The target was a BlaI/MecI/CopY family transcriptional regulator from Bacteroidales.

Target sequence: MEEITKAQEEILRALWEVKEGAVSDVLNNLPDPKPAYTTVATVIKVLERKGYVSHKTYGKTHVFFRK

Starting minibinder sequence: GEEIIARIRYGDLTLILEQDDDNRLRLTLDLDGDRLTITMPAKYRDIAERFIEKAKEGIERGRSPEDIFTYIALKIDKLKKEDDDITIEFEDD

This is the structural model for those sequences.
């Protein structure tokens, strides 16, 4: 379960740095080797369910930000 | 044909592992409408079943559906890096 904690921390840090972003913006701000887009999307949704992240919707695009 | 190998329901999490045809497995994770669908060669059946067993262990330890979902997603991400024949699709509502 250590991988869950590390991935969550990396994504929260990336989101903090971009202030707000779509999944692709967060992905592009992660260190290489980057996880798959679907993995980042999955972890962001988990962080949202846990209350650390929220989103706004612009058309069809969800833009995520740290609470 | 299709064969269901394992099915777990735990709060908002549903996990289904099935053999889709002679050569393919499908692992479906659904967390309250956020769905991750993984297709992989049948040779990964033992590995996929270990993911199911780890999910069951997490449930027994009181891990949240969210943590179990994240754990499996991360394990699949690592596996996909080793084999391009694994596909991952993500759909949210």
């Amino acid at each position: 379960m250590e991988e869950i904690t590390k991935a969550q921390e990396e994504i929260l840090r990336a989101l903090w740095e971009v202030k707000e972003g779509a999944v692709s913006d967060v992905l592009n701000n992660l260190p290489d080797p980057k996880p798959a887009y679907t993995t980042v999307a999955t972890v962001i949704k988990v962080l949202e369910r846990k209350g650390y992240v929220s989103h706004k919707t612009y058309g069809k695009t969800h833009v995520f930000f740290r609470k | 044909g299709e064969e269901i190998i394992a099915r777990i329901r735990y709060g908002d999490l549903t996990l289904i592992l099935e053999q889709d045809d002679d050569n393919r497995l499908r692992l479906t994770l659904d967390l309250d409408g956020d769905r991750l669908t993984i297709t992989m060669p049948a040779k990964y059946r033992d590995i996929a079943e270990r993911f199911i067993e780890k999910a069951k262990e997490g449930i027994e330890r009181g891990r949240s559906p969210e943590d179990i979902f994240t754990y499996i997603a991360l394990k699949i991400d690592k596996l996909k890096k080793e084999d391009d024949d694994i596909t991952i699709e993500f759909e949210d509502d």

All structures and effects described here came from computational prediction, and none was measured.

The first variant, D12E+E66D, was predicted to impair binding. In the starting binder, loop residue D12 and helix 2 residue E66 both formed salt bridges with target R49, and E66 also lay against target V46. The variant kept both charges but could not be placed reliably on the target, so its contacts offered no explanation. The starting design remained the template, the best design so far, on which the next variant was built.

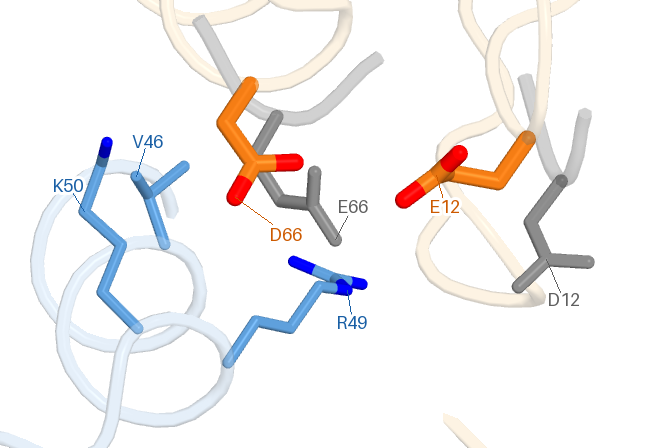
D12E and E66D near target V46, R49 and K50, with old side chains in gray, new ones in orange and target residues in blue. Throughout, dashed lines are the polar contacts of just the one model drawn; only those that persist from model to model count as bonds in the text.

K75H, in helix 2, was predicted to be tolerated, with little change in binding. The lysine only grazed target E3 and the histidine made no lasting contact, so there was probably little to lose. The template kept K75.

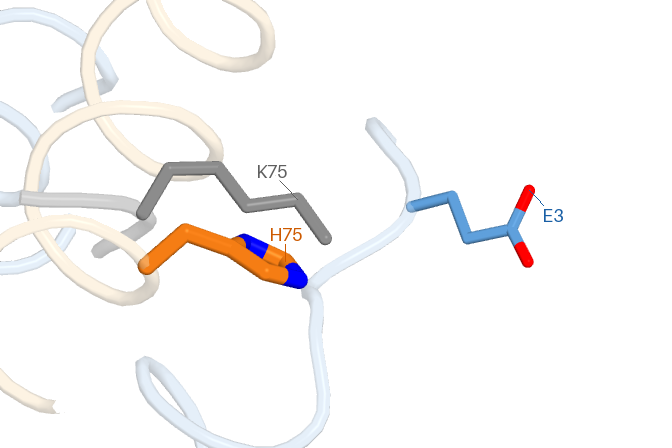
K75H beside target E3.

Predicted binding was weaker with T70H+D77L. In the template, T70 rested on target I4, while D77 lay against target P35 and T39 and hydrogen-bonded to T39 and the A36 backbone. A leucine side chain cannot make those bonds, a plausible cost, but the variant gave no dependable binding geometry and the mutations were not separated. Neither was kept.

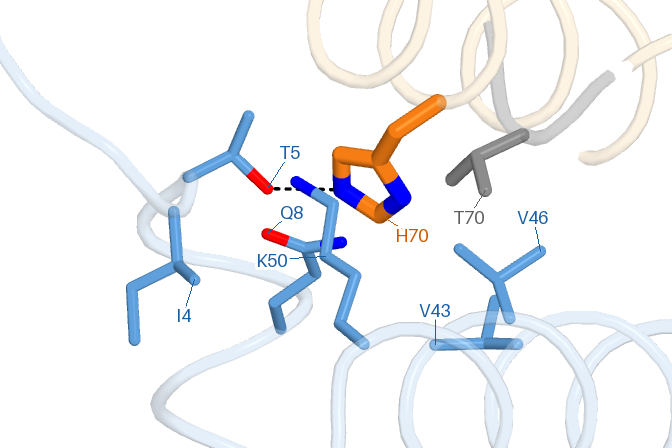
T70H among target I4, Q8, V43 and V46.

R7E+K81R was computed to be favorable and became the template. Binder position 7, in strand 1, had no stable target contact with either residue. In helix 2, K81 had brushed the target loop at K34, P35 and A36, and R81 brushed it at P33, K34 and P35. These faint contacts did not account for the gain.

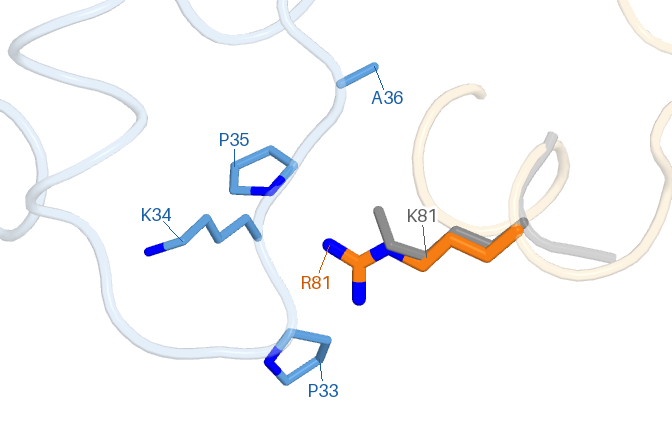
K81R beside target P33, K34, P35 and A36.

D12E+I88M was predicted to be highly advantageous, and both mutations were carried forward. In binder strand 5, I88 had hardly reached target T38, whereas M88 settled against T38 and T39. E12 retained only a glancing contact with target R49 in place of the salt bridge. Elsewhere, binder D34 gained a salt bridge to target K45, and binder E66 stopped packing against R49. The longer, flexible methionine may have filled space that isoleucine could not, although it was not tested alone.

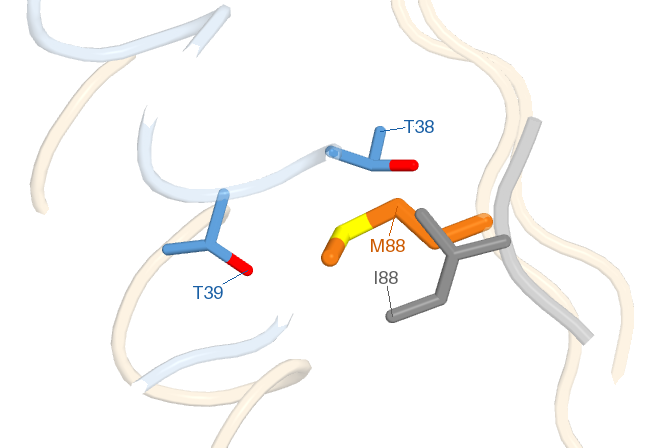
I88M next to target T38 and T39.

E66W+F69H+L74Y, all in helix 2, was computed to be unfavorable. W66 spread over target V46, R49 and K50 but gave up the salt bridge to R49. H69 kept the phenylalanine's contact with target V46 and lost that with T42. L74 had nestled against target E3, I4 and A7, while Y74 lay on A7, P35, T39 and V43. New hydrogen bonds from binder D67 and T70 to target Q8 apparently did not compensate, and the template was unchanged.

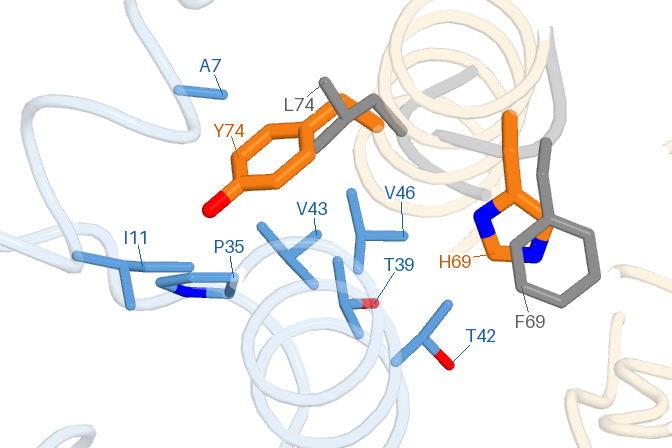
L74Y and F69H with target A7, P35, T39, T42, V43 and V46.

A55W, in helix 1, was predicted to be damaging and was dropped. The alanine lightly touched target M1, but the tryptophan found no steady partner. Binder R63 and T70 lost their packing against target M1 and I4, and binder E66 lost its salt bridge to target R49, although binder L31 and D67 gained contacts. The bulky ring may have shifted how the binder sat.

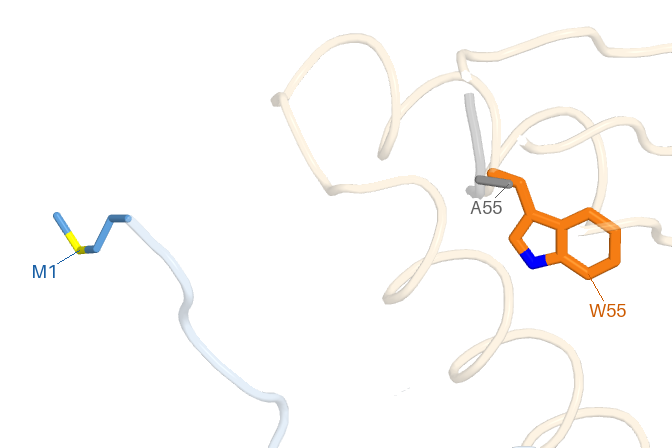
A55W near target M1.

With A55V+Y71M+L74Y, predicted binding was about the same. Neither V55 nor M71 held a target contact, so the packing of Y71 against target M1 and I4 disappeared. Y74 kept target A7 and exchanged E3 and I4 for T39 and V43. Binder L31 and D32 gained backbone hydrogen bonds to target R49, while binder E66 lost its salt bridge there. Gains and losses may have balanced, and the template stood.

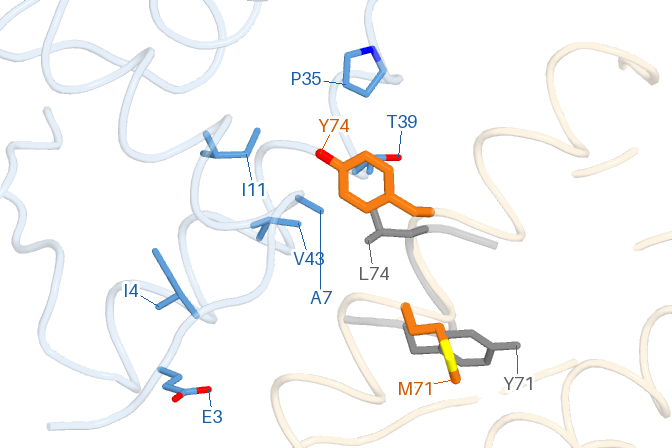
L74Y and Y71M with target E3, I4, A7, T39 and V43.

E66D alone was predicted to improve binding and entered the template. The shorter aspartate preserved the salt bridge to target R49 but no longer leaned on target V46. It may have held the charge in place with less side-chain freedom to lose. The template now contained both D12E and E66D, the pair computed to be unfavorable in the starting design, showing that an effect could depend on the surrounding sequence.

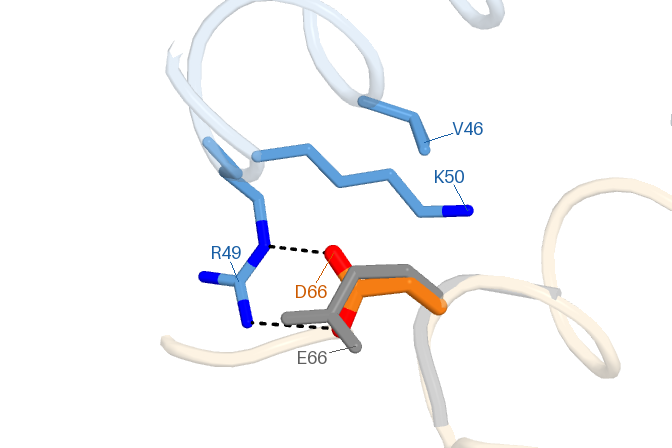
E66D beside target V46, R49 and K50.

Predicted binding was much weaker for L74Y+D77G, which was discarded. Y74 left target E3 and I4, lay against A7, P35 and T39, and hydrogen-bonded to E10. Glycine removed the side chain through which D77 had bonded to target A36 and T39. Binder A73 and R81 made new hydrogen bonds nearby, but either mutation could have outweighed them.

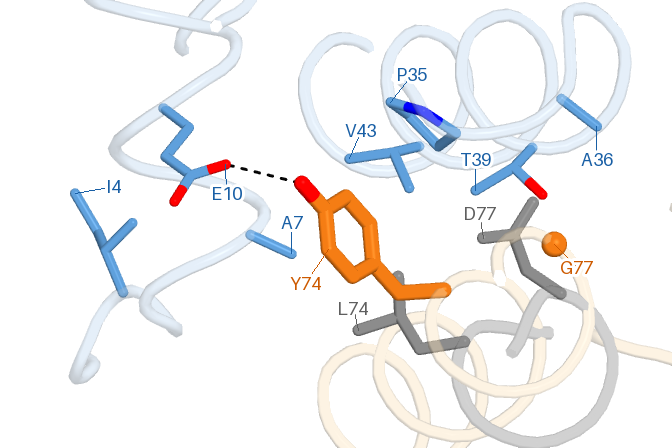
L74Y and D77G with target I4, A7, E10, P35, A36 and T39.

L74Y by itself was predicted to be severely damaging, so the template kept leucine. The tyrosine again traded target E3 and I4 for P35, T39 and V43, and binder K75 lost a salt bridge to target E3. Reaching more of the target thus did not mean a better fit. Leucine probably suited the patch around target I4 better than a large, polar-tipped ring did. The earlier tolerance of Y74 alongside A55V and Y71M, on an older template, suggested that this cost depended on its neighbors.

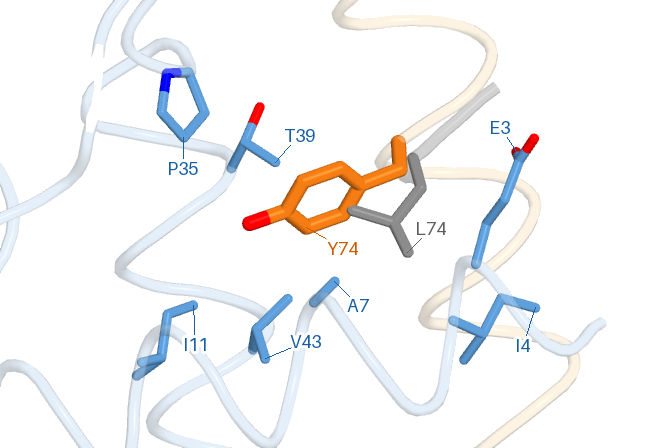
L74Y among target E3, I4, A7, P35, T39 and V43.

A42L+L74Y was computed to be strongly unfavorable and was not adopted. Binder loop position 42 had no persistent target contact before or after. Y74 made the same shift toward target P35, T39 and V43, while binder R63 and Y71 let go of target M1 and binder T70 let go of target I4. The tyrosine alone was probably enough to explain the result.

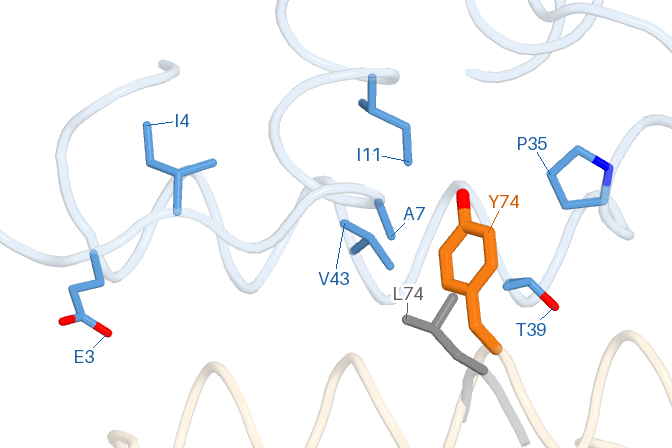
L74Y with target E3, I4, A7, I11 and V43.

T14V+D32G+L74Y was predicted to impair binding greatly. Binder position 14, in strand 2, stayed out of the interface. G32 lost the aspartate's salt bridge to target R49, and the bridge from binder D34 to target K45 also disappeared. Y74 once more left target E3 and I4 for T39 and V43, so any cost of the lost charge pairs could not be separated from that of the tyrosine. The template was retained.

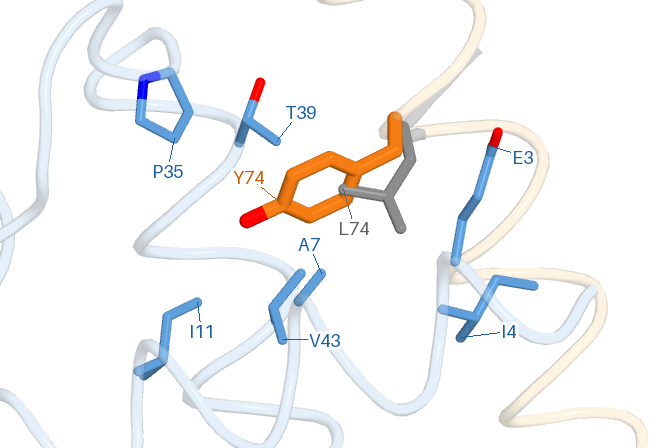
L74Y near target E3, I4, A7, T39 and V43.

Predicted binding was stronger with L29A+R35V+K78D, which became the template. None of these positions, in strand 3, strand 4 and helix 2 respectively, held a steady target contact just before or after the change. However, binder L36 and A73 now met target T42, and binder R81 hydrogen-bonded to the backbone of target K34, while binder K75 lost its salt bridge to target E3. The benefit seemed indirect, perhaps a small resettling of the binder, and could not be assigned to one mutation.

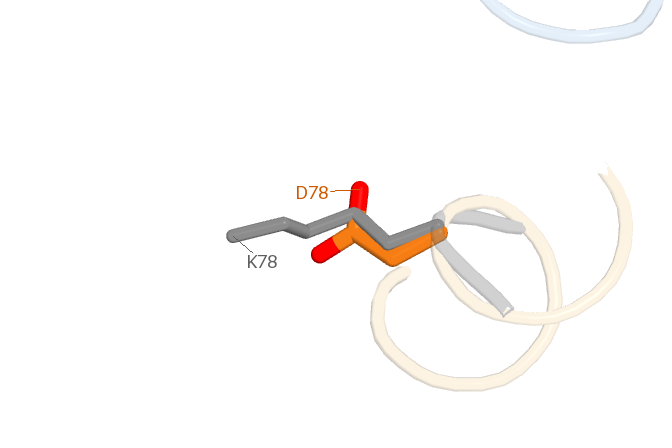
K78D, with no target residue close enough to be drawn.

F69I+F90H+D92N was predicted to be tolerated, without a clear gain, and the template stayed the same. I69 kept contact with target T42 but lost V46. F90 had covered target A41, T42 and K45, whereas H90 lay on T38, T42 and K45 and hydrogen-bonded to the latter two. Neutral N92 lost the salt bridge to target K45, as did binder D34. The histidine's polar contacts may have offset these losses.

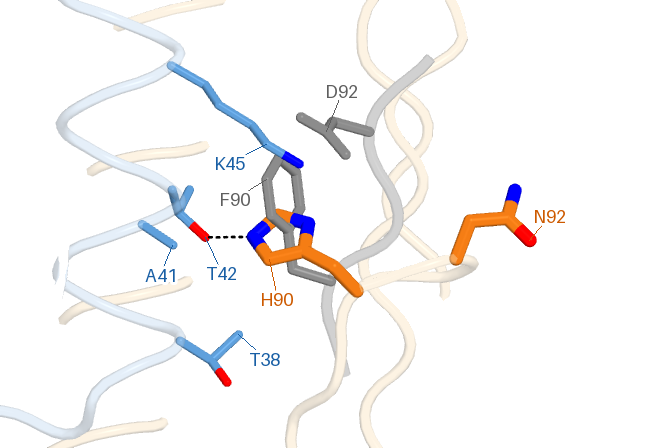
F90H and D92N beside target T38, A41, T42 and K45.

G58I+D66Y+F90W was computed to be highly unfavorable and was set aside. I58, in helix 1, lost the glycine's faint contact with target M1. Y66 lay against target V46 and R49 but had no charge for the salt bridge, and W90 kept target T42 and K45 while losing A41. Binder L31, L36 and R63 also lost packing, suggesting that the larger side chains together disturbed the fit.

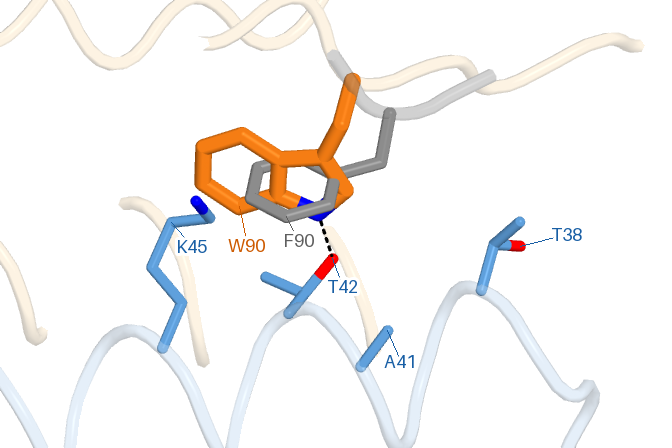
F90W with target T38, A41, T42 and K45.

D32E+R81Q was predicted to impair binding. E32 preserved the salt bridge to target R49. R81 had rested on target P33 and hydrogen-bonded to the backbone of P33 and K34, whereas the shorter glutamine merely skimmed that loop. This was the most visible loss, though a cost from E32 could not be excluded. The template kept D32 and R81.

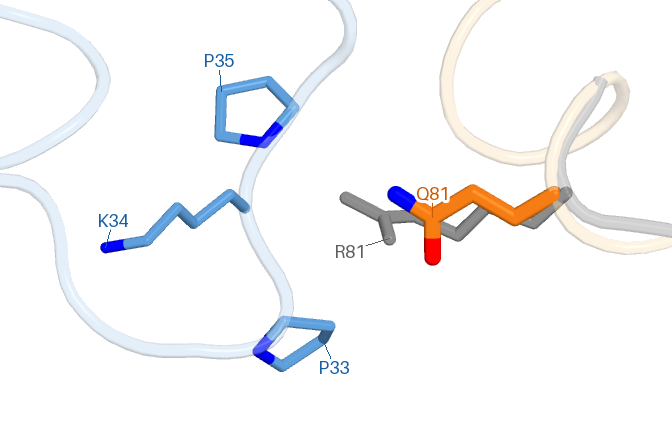
R81Q next to target P33, K34 and P35.

For L31I+D93E, predicted binding was far weaker, and neither mutation was kept. Binder residue 31 still packed against target R49, and binder residue 93 still only grazed target K45. Elsewhere, binder L36 lost target T42, binder R63 and I68 lost target M1, and binder D66 gained packing but approached the like charge of target E2. Isoleucine's branching near the backbone might have altered strand 3, but contacts at the mutated sites did not explain so large an effect.

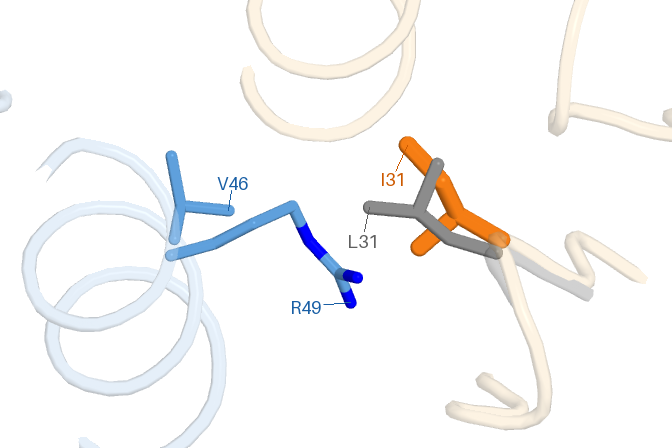
L31I beside target V46 and R49.

Y71F+L74F+D92P was predicted to be very damaging and left the template unchanged. F71 lost the tyrosine's contacts with target M1, E3 and I4. F74 moved from target E3 and I4 toward T39 and V43, as Y74 had, which suggested that ring bulk drove this shift more than the hydroxyl did. P92 gave up the salt bridge to target K45. Each mutation could have contributed.

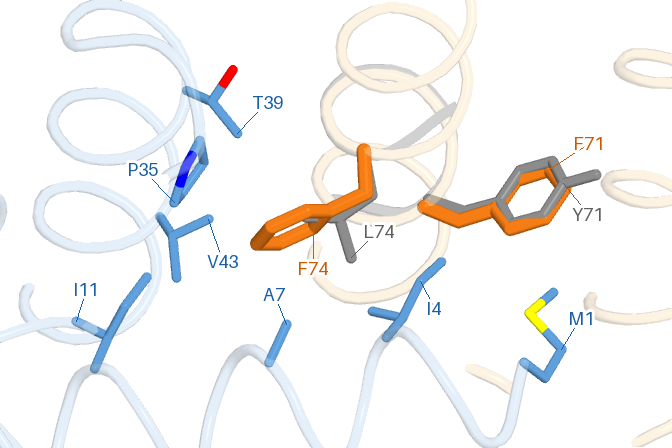
L74F and Y71F with target M1, I4, A7, T39 and V43.

The best design overall carried R7E+D12E+L29A+R35V+E66D+K78D+K81R+I88M, and its predicted binding was far stronger than that of the starting design, with a confidently modelled interface.

Final sequence: GEEIIAEIRYGELTLILEQDDDNRLRLTADLDGDVLTITMPAKYRDIAERFIEKAKEGIERGRSPDDIFTYIALKIDDLKREDDDITMEFEDD

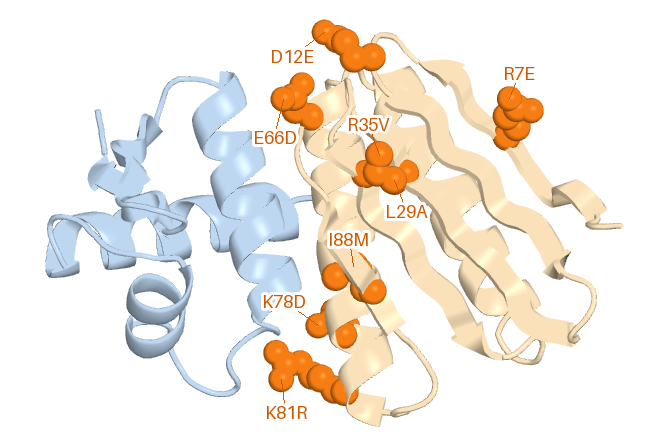
The final complex, with the target in pale blue, the binder in pale orange and side chains that differ from the start as orange spheres.

Taken together, the predictions favored a binder whose helix 2 covered target M1, E3, I4 and A7, using T70, Y71 and a compact aliphatic L74. Farther along that helix, they favored hydrogen-bonding side chains, with D77 engaging target A36 and T39 and a long R81 reaching the backbone of target P33 and K34. Hydrophobic binder residues L36, F69, A73, M88 and F90 covered the target helix from T39 to V46, although histidine at 90 was tolerated in one combination. Acidic binder residues met the target's basic ones: D32 and D66 paired with R49, D34 and D92 with K45, and D67 with K50.

The clearest predicted preferences, each isolated by a single mutation, were for aspartate over glutamate at binder position 66, leucine over tyrosine at 74, and alanine over tryptophan at 55. Combined mutations argued less directly against aromatic residues at 66, the removal of D77 or R81, and even the conservative pair L31I+D93E. The predictions generally favored preserving the existing fit and charge pairing over adding bulky rings to reach more of the target.